Biochemist: The target is CoA-disulfide reductase from Eubacterium, possibly a single domain of it, and the binder is a 118-residue nanobody.

Target: MRDNNGVEWISVNELKQIVNNGKINDYEVIDLREREEYKRRHIREAKNIPFDEFMKINDYSRVLTGRKTVIVYCVRGGSSIYAAYRLRDKGYSVKSLIGGMTEYDKYS

Starting design: EVQLVESGGGLVQAGGSLRLSCAASGSILFKLLNRWYRQAPGKQRELVASIFDEEYIEYVDSVKGRFTISRDNAENTLYLQMNSLKPEDTAVYYCWDISQYGGIKEYWGQGTQVTVSS

Predicted complex (target, then binder):
């Protein structure tokens, strides 16, 4: 089935369950927002690579191990979709957070 | 209910040009990430070109410098200009769109045949 693009979607509820169950370190989490937004609040264990910097990377092995599924997110979920497809095109297993940090912040 | 319809395919001699169009019916599409894919007989479907936010455009190496992806948001149309066509470009070409309205959905066109004769 979804071979063609290999991008999967993750809901806020699913991601919160992963965080709450102590499983977030099974993933590499990338926050594509600007540094000030990241410093103010970010999803546990996320690394910050702002979207424009992320898109300038040609070889992601400098910032990703390649051994874990990557979770990408941004403010509202738009730019993280493109970032996810770019990672998929380069052979990574990736999920994009539906609704981004905006949706994540709505639910406790 | 949303459909993507490709047009502009056909038979062309090597070295020639074609312009593929993809129109969306019934909704606002072509806002986020758009792609053209192609599938030659007996081969797997492959990415040809991607466009995001007009700034981020990528091509498979075999078409760089010959193909140009673009879109016209006012006309809600995605394009693929194909120049210097080669027999190896022969395939069914598909447009692709992704939307976040009402959940995330991928949309595929039915495809348009491009045949490049030697």
């Amino acid at each position: 089935m979804r071979d063609n693009n290999g991008v999967e979607w993750i809901s806020v509820n699913e991601l919160k369950q992963i965080v709450n169950n102590g499983k977030i370190n099974d993933y590499e989490v990338i926050d594509l927002r600007e540094r000030e937004e990241y410093k103010r609040r970010h999803i546990r264990e996320a690394k910050n690579i702002p979207f424009d910097e992320f898109m300038k990377i040609n070889d992601y092995s400098r910032v990703l191990t390649g051994r874990k599924t990557v979770i990408v997110y941004c403010v509202r979920g738009g730019s993280s979709i493109y970032a996810a497809y770019r990672l998929r095109d380069k052979g990574y297993s990736v999920k994009s957070l539906i609704g981004g940090m905006t949706e994540y912040d709505k639910y406790s | 209910e949303v459909q993507l319809v490709e047009s502009g395919g056909g038979l062309v001699q090597a070295g020639g040009s074609l312009r593929l169009s993809c129109a969306a019916s019934g909704s606002i599409l072509f806002k986020l990430l758009n792609r053209w894919y192609r599938q030659a007989p007996g081969k797997q479907r492959e990415l040809v070109a991607s466009i995001f936010d007009e700034e981020y455009i990528e091509y498979v190496d075999s078409v760089k410098g010959r193909f140009t992806i673009s879109r016209d948001n006012a006309e809600n149309t995605l394009y693929l200009q194909m120049n210097s066509l080669k027999p190896e470009d022969t395939a069914v070409y598909y447009c692709w769109d992704i939307s976040q309205y009402g959940g995330i959905k991928e949309y595929w066109g039915q495809g348009t045949q491009v045949t490049v004769s030697s």

Numbering each chain sequentially, with no antibody scheme, how does the nanobody sit?

Structural biologist: Every structure and effect on binding here comes from computation, not experiment. The nanobody gathers around a target helix bearing Tyr82 and Tyr85. Its Leu33 touches both rings, Phe52 and Tyr56 lie against Tyr82, and Arg35, Trp96 and Ile98 against Tyr85. Binder Arg35 and Glu58 form salt bridges with target Asp89 and Arg86, respectively. In CDR3, Ile104 rests on target Trp9 and the target's own Ile98, while Glu106 hydrogen-bonds to target Asn5 and Tyr85.

Biochemist: What does mutating the binder's Leu33 to His in CDR1 do?

Structural biologist: It is predicted to weaken binding greatly. Leucine lies against target Tyr82 and Tyr85, whereas the histidine variant has no reliable placement. A polar imidazole may be costly to bury against those rings.

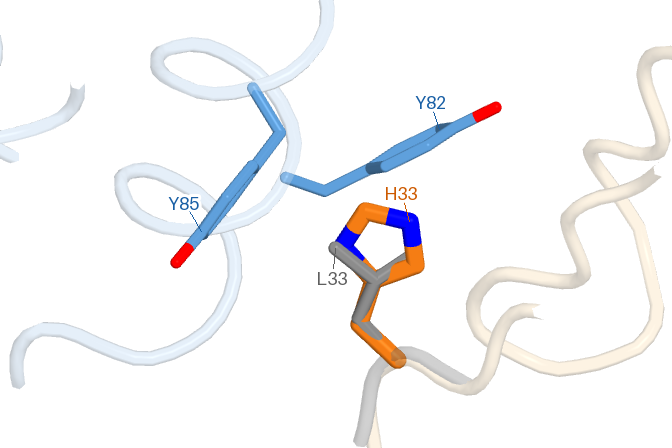
Leu33 to His overlaid on the earlier pose, with the old side chain gray, the new one orange and target Tyr82 and Tyr85 blue. These views use one predicted model apiece and draw its polar contacts as dashes; a bond that most other predictions lack is treated as absent in the text.

Biochemist: And Leu32 to Tyr, Leu33 to Trp and Arg35 to Val, all in CDR1?

Structural biologist: Together they are expected to reduce affinity sharply. No dependable complex emerges. Larger rings might crowd target Gly78 and the two tyrosines, where the leucines sit, and valine cannot pair with target Asp89. The blame cannot be assigned to one mutation.

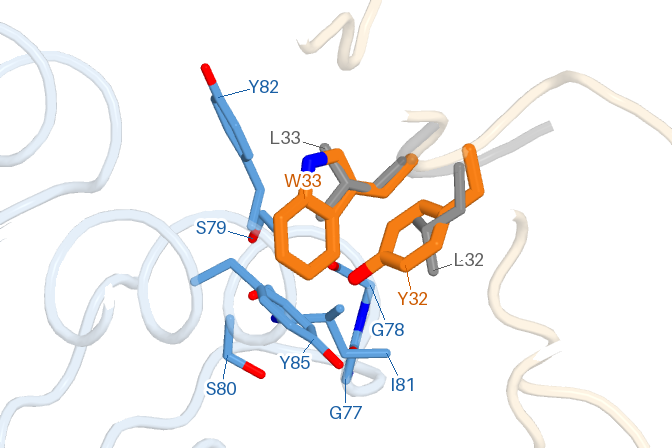
Leu32 to Tyr and Leu33 to Trp on the earlier pose, near target Gly78, Tyr82 and Tyr85.

Biochemist: What about the binder's Ile98 to Trp in CDR3?

Structural biologist: Predicted binding is much weaker. Isoleucine fits among target Trp9, Ile81 and Tyr85, a space probably too tight for an indole, though the variant's position is too uncertain to confirm that.

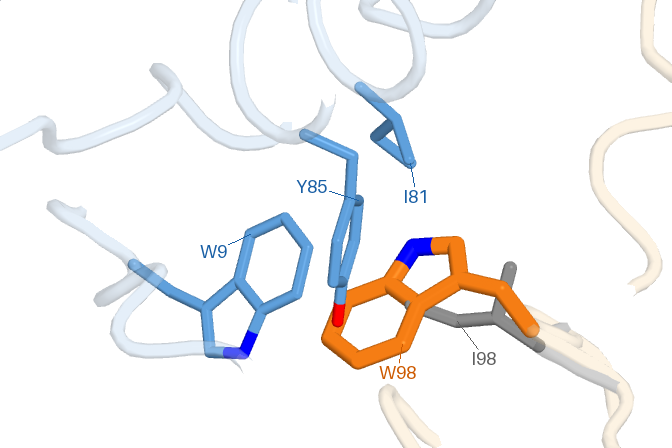
Binder Ile98 to Trp on the earlier pose, among target Trp9, Ile81 and Tyr85.

Biochemist: How do Leu32 to Gly, Leu33 to Phe and, in CDR3, Gln100 to Glu fare?

Structural biologist: This variant is predicted to strengthen binding and becomes the incumbent, the design that subsequent mutations build on. Phe33 keeps both target tyrosines and adds Ile81, while binder Glu58 gains a hydrogen bond to target Tyr82. Gly32 gives up target Gly78, and Glu100 loses glutamine's hydrogen bond to the target Gly77 backbone, only grazing Gly78 and Ile81. The broader nonpolar ring plausibly outweighs those losses, but its contribution is not isolated.

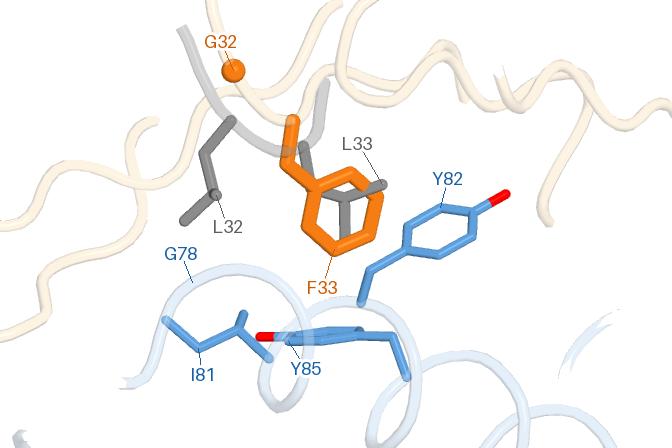
Leu33 to Phe and Leu32 to Gly beside target Gly78, Ile81, Tyr82 and Tyr85.

Biochemist: What happens with Trp96 to Tyr at the base of CDR3?

Structural biologist: That is expected to reduce affinity. Tryptophan's packing against target Tyr85 gives way to a hydrogen bond, and binder Glu58 loses its bond to target Tyr82. Covering the Tyr85 ring seems more useful here than bonding to it.

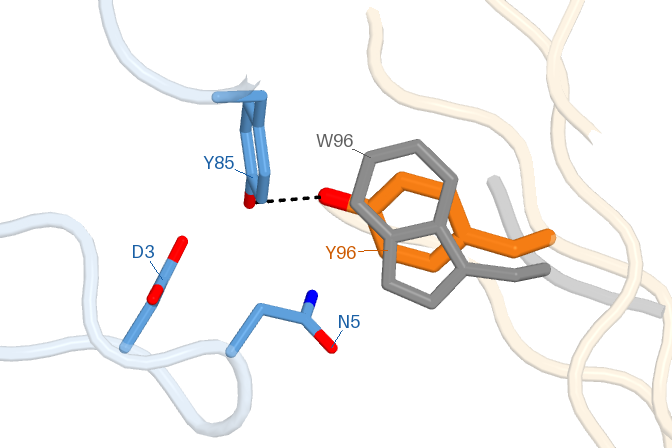
Trp96 to Tyr with target Asp3, Asn5 and Tyr85.

Biochemist: And Arg35 to Leu?

Structural biologist: Binding is predicted to weaken severely, with no settled pose. Arginine lies along target Tyr85 and pairs its charge with Asp89. Leucine offers hydrocarbon but no charge, which suggests the salt bridge matters.

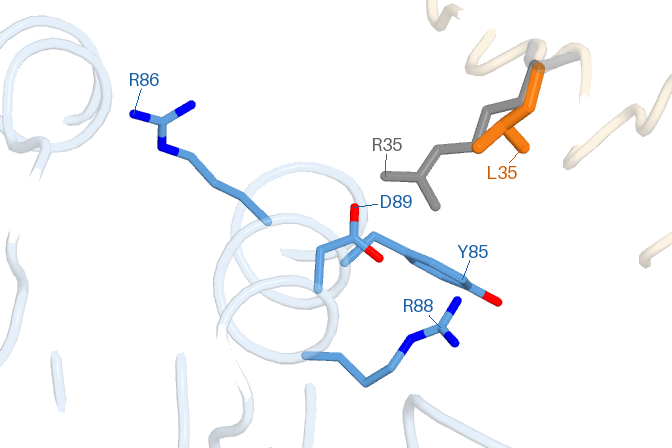
Arg35 to Leu on the earlier pose, facing target Tyr85, Arg86, Arg88 and Asp89.

Biochemist: How about Ile104 to Trp in CDR3?

Structural biologist: Expected affinity is essentially unchanged, so the incumbent keeps isoleucine. Tryptophan retains target Trp9 and trades target Ile98 for Gly77, Gly78 and Ile81, apparently an even exchange.

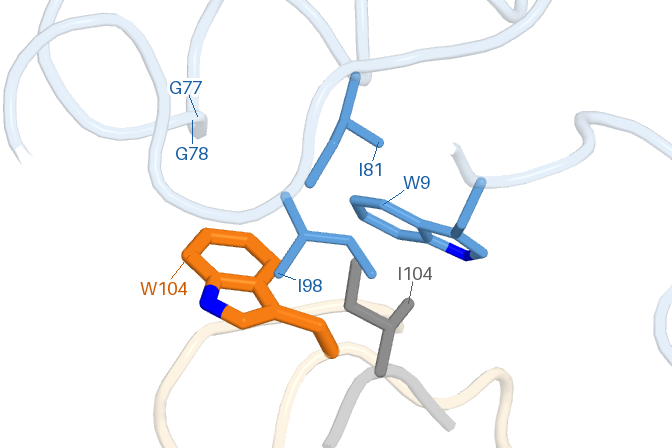
Ile104 to Trp among target Trp9, Gly77, Gly78, Ile81 and Ile98.

Biochemist: What does Arg35 to Phe give?

Structural biologist: It is expected to reduce affinity steeply, and the nanobody cannot be placed with confidence. A ring could in principle stack on target Tyr85, but like leucine it leaves Asp89 without its charged partner.

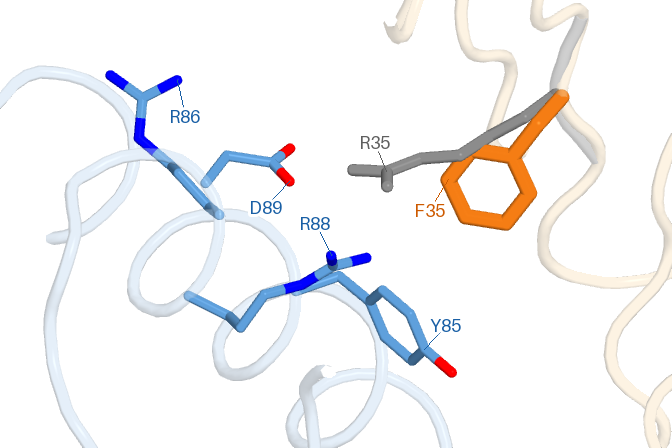
Arg35 to Phe on the earlier pose, near target Tyr85 and Asp89.

Biochemist: And Tyr101 to Arg, in CDR3?

Structural biologist: The mutation is predicted to strengthen binding and joins the incumbent. Neither side chain holds a lasting contact with the target. Binder Glu106 newly touches target Gly6, so the loop may settle differently, but the contacts do not really explain the gain.

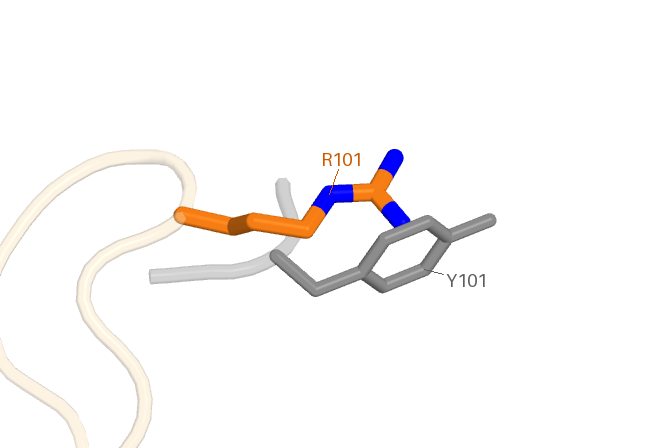
Tyr101 to Arg, with no target residue near enough to draw.

Biochemist: What about Phe33 to Ile?

Structural biologist: A large loss of affinity is predicted. Phenylalanine spans target Ile81, Tyr82 and Tyr85, while the isoleucine variant finds no convincing fit. Since leucine does support a pose, being nonpolar seems insufficient, and branching next to the backbone may be the wrong shape.

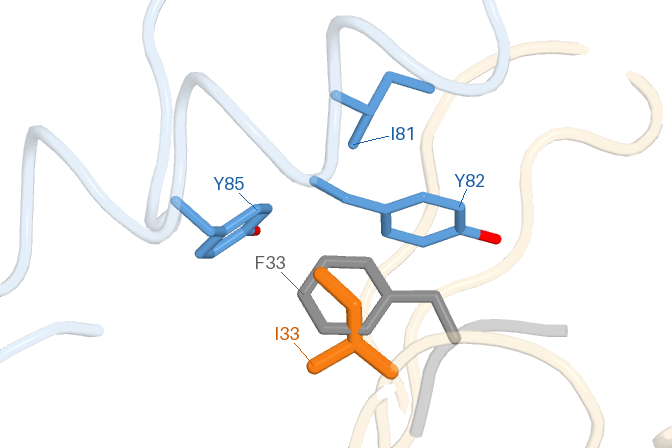
Phe33 to Ile against target Ile81, Tyr82 and Tyr85.

Biochemist: Suppose Glu58 to Asp in CDR2 comes with Gly103 to Tyr and Ile104 to Val in CDR3?

Structural biologist: The combination is predicted to weaken binding. Asp58 preserves the links to target Tyr82 and Arg86, and Tyr103 finds no steady partner where glycine brushes target Trp9 and Ile98. The incumbent's Ile104 reaches target Val7, Trp9, Ile81 and Ile98, but valine keeps only Trp9. Binder Glu106 also loses packing with target Asn5 and Gly6. Thinner CDR3 packing is a likely cause, though no single mutation is proven responsible.

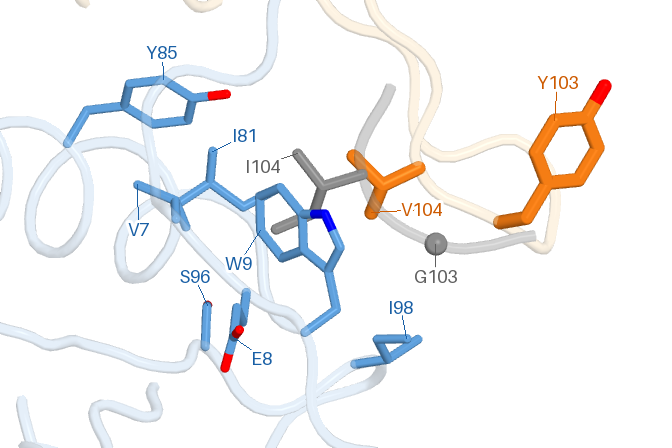
Ile104 to Val and Gly103 to Tyr near target Val7, Trp9, Ile81 and Ile98.

Biochemist: And Phe52 to Val in CDR2, with Ile98 to Lys and Ile104 to Leu?

Structural biologist: These binder mutations are expected to reduce affinity drastically, leaving no trustworthy pose. Valine probably cannot cover target Phe51, Ser79 and Tyr82 as the ring does. Lysine brings a charge beside target Tyr85, and leucine reshapes the side chain facing target Trp9. Any of these could contribute.

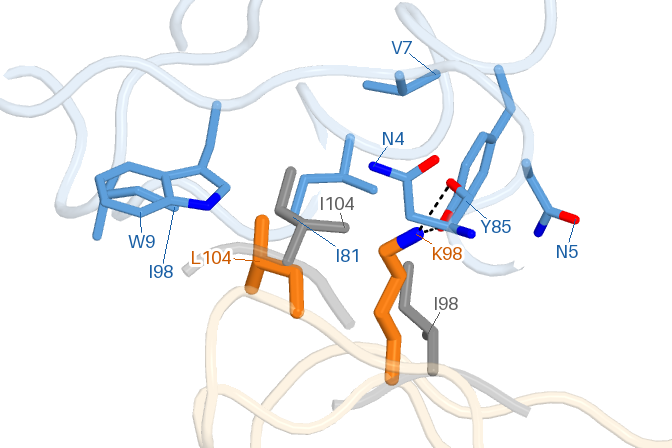
Binder Ile104 to Leu and Ile98 to Lys, with target Val7, Trp9, Ile81 and Tyr85.

Biochemist: What does the binder's Ile98 to Val do?

Structural biologist: It is expected to enhance affinity, and Val98 is carried forward. Both residues touch target Tyr85, but with valine, binder Ile104 gains a main-chain hydrogen bond to the backbone of target Gly6. Removing one carbon may let CDR3 sit closer, consistent with the poor showing of tryptophan here.

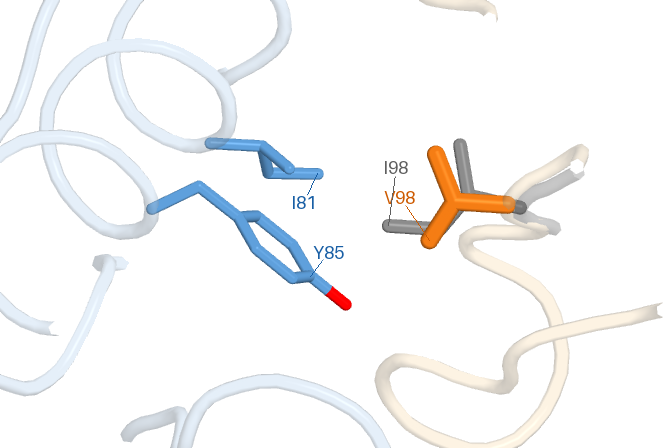
Binder Ile98 to Val beside target Ile81 and Tyr85.

Biochemist: How does Ser50 to Phe in CDR2 turn out?

Structural biologist: It is predicted to weaken binding markedly. Serine only skims target Tyr82, and the variant has no well-defined pose. Other binder side chains already surround that tyrosine, so there is probably no room for another ring.

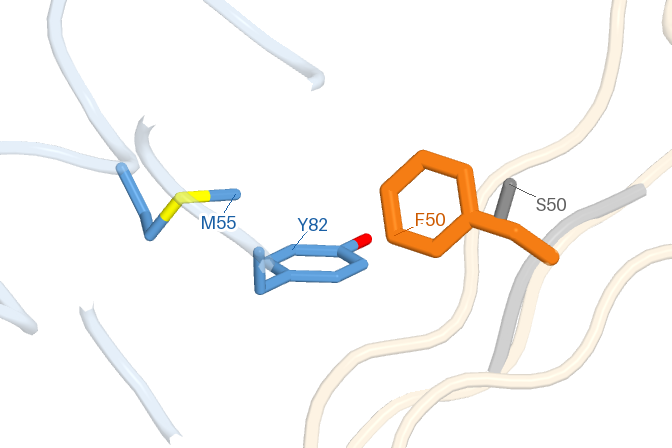
Ser50 to Phe on the earlier pose, near target Met55 and Tyr82.

Biochemist: What of Arg35 to Tyr, Trp96 to Ile and Lys105 to Arg?

Structural biologist: Expected affinity falls a long way, and the arrangement becomes uncertain. The variant removes the charge facing target Asp89 and replaces two side chains covering Tyr85. The CDR3 swap at 105, where lysine just reaches target Asn5, looks milder, but its effect cannot be separated.

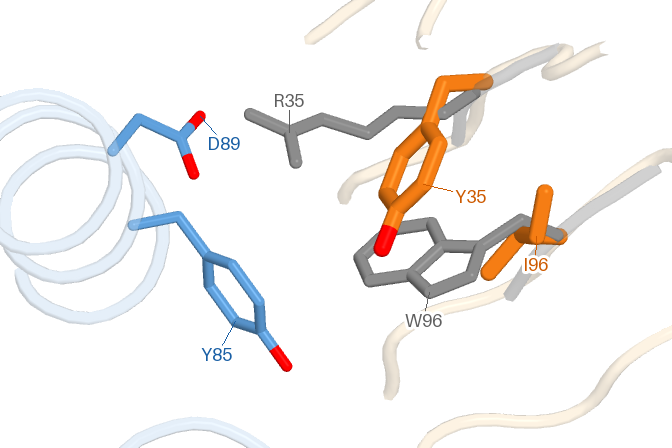
Arg35 to Tyr and Trp96 to Ile on the earlier pose, with target Tyr85 and Asp89.

Biochemist: And Tyr56 to Trp in CDR2, with Glu100 to Tyr and Ile104 to Phe?

Structural biologist: That set is predicted to weaken binding greatly. Trp56 still meets target Phe51, Met55 and Tyr82, but touches Asp52 without tyrosine's hydrogen bond. Tyr100 adds target Gly78 to glutamate's Ile81 contact. Phe104 exchanges target Ile98 for Tyr85 and loses the backbone bond to Gly6. Binder Val98 and Glu106 both lose their packing against target Tyr85, and Glu106 also leaves Gly6. The added bulk appears to disrupt more than it supplies.

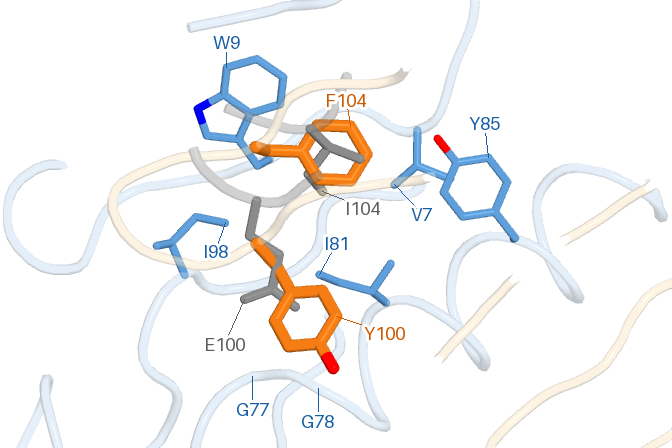
Ile104 to Phe and Glu100 to Tyr among target Val7, Trp9, Gly78, Ile81 and Tyr85.

Biochemist: What about Lys105 to Pro?

Structural biologist: Proline is expected to reduce affinity heavily, with no credible complex. Lysine hardly contacts target Asn5, so the cause probably lies in the backbone. Proline removes an amide hydrogen and constrains the chain between binder Ile104 and Glu106, both of which engage the target.

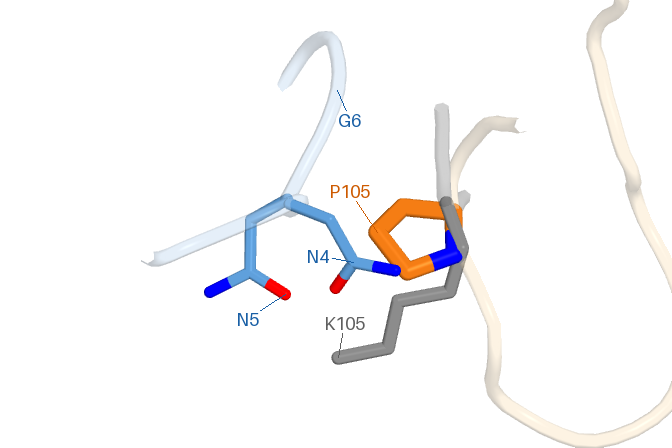
Lys105 to Pro on the earlier pose, beside target Asn4, Asn5 and Gly6.

Biochemist: And its neighbour, Glu106 to Asn?

Structural biologist: The prediction is weaker binding. Asparagine keeps the hydrogen bond to target Tyr85 but loses glutamate's packing against Gly6 and Tyr85 and its salt bridge to Arg88. Binder Val98 also leaves target Tyr85, and binder Ile104 loses its backbone bond. Both length and charge seem useful here.

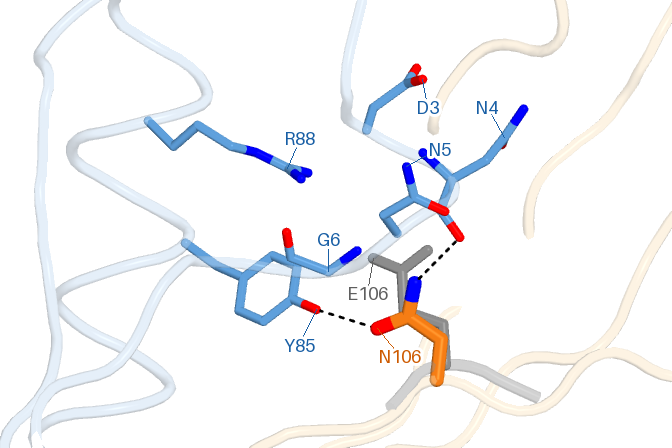
Glu106 to Asn with target Asn5, Gly6, Tyr85 and Arg88.

Biochemist: How do Phe33 to Tyr, Tyr56 to Met and Glu106 to Leu do together?

Structural biologist: They are predicted to weaken binding severely. With no reliable structure, I can only infer why: Tyr33 adds a hydroxyl to a nonpolar contact, Met56 lacks the hydroxyl suited to target Asp52, and Leu106 cannot pair with target Arg88.

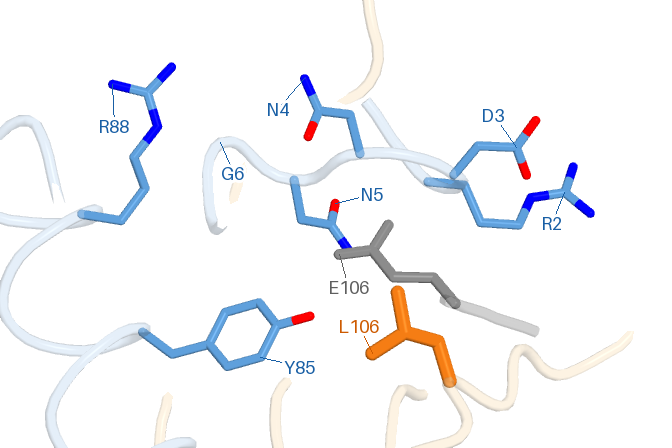
Glu106 to Leu near target Gly6, Tyr85 and Arg88.

Biochemist: Which design comes out best overall?

Structural biologist: It carries Leu32 to Gly, Leu33 to Phe, Ile98 to Val, Gln100 to Glu and Tyr101 to Arg. It is predicted to bind far more strongly than the start, with moderate confidence in the modelled interface.

Final design: EVQLVESGGGLVQAGGSLRLSCAASGSILFKGFNRWYRQAPGKQRELVASIFDEEYIEYVDSVKGRFTISRDNAENTLYLQMNSLKPEDTAVYYCWDVSERGGIKEYWGQGTQVTVSS

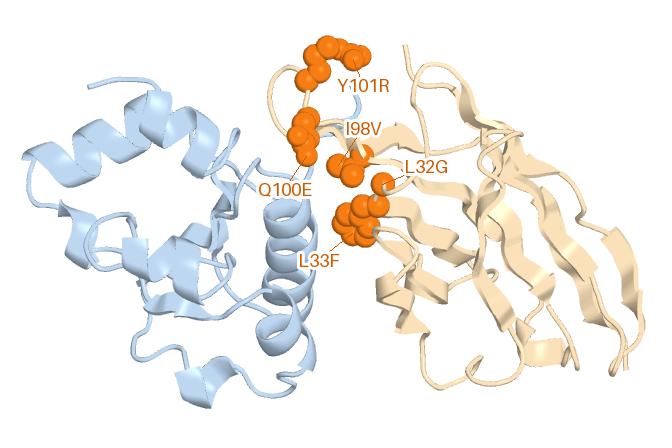
The final complex, with the target pale blue, the binder pale orange and side chains that differ from the start as orange spheres.

Biochemist: So what does this target want from a binder?

Structural biologist: The predictions favor close packing around target Tyr82 and Tyr85. On the binder, that means phenylalanine at 33, tryptophan at 96 and a compact valine at 98. Binder Phe52 and Tyr56 complete the cover, although neither is varied alone. Around this core, the predictions favor complementary charges: binder Arg35 for target Asp89, Glu106 for target Arg88 and probably an acid at 58 for target Arg86. Binder position 104 suits a hydrophobic side chain against target Trp9, with isoleucine and tryptophan about equal, while arginine is preferred to tyrosine at 101 for unclear reasons.

They argue against removing the binder's charges at 35 or 106, placing histidine or isoleucine at 33, adding large rings at 50 or 98, or putting proline at 105, next to the backbone hydrogen bond with target Gly6.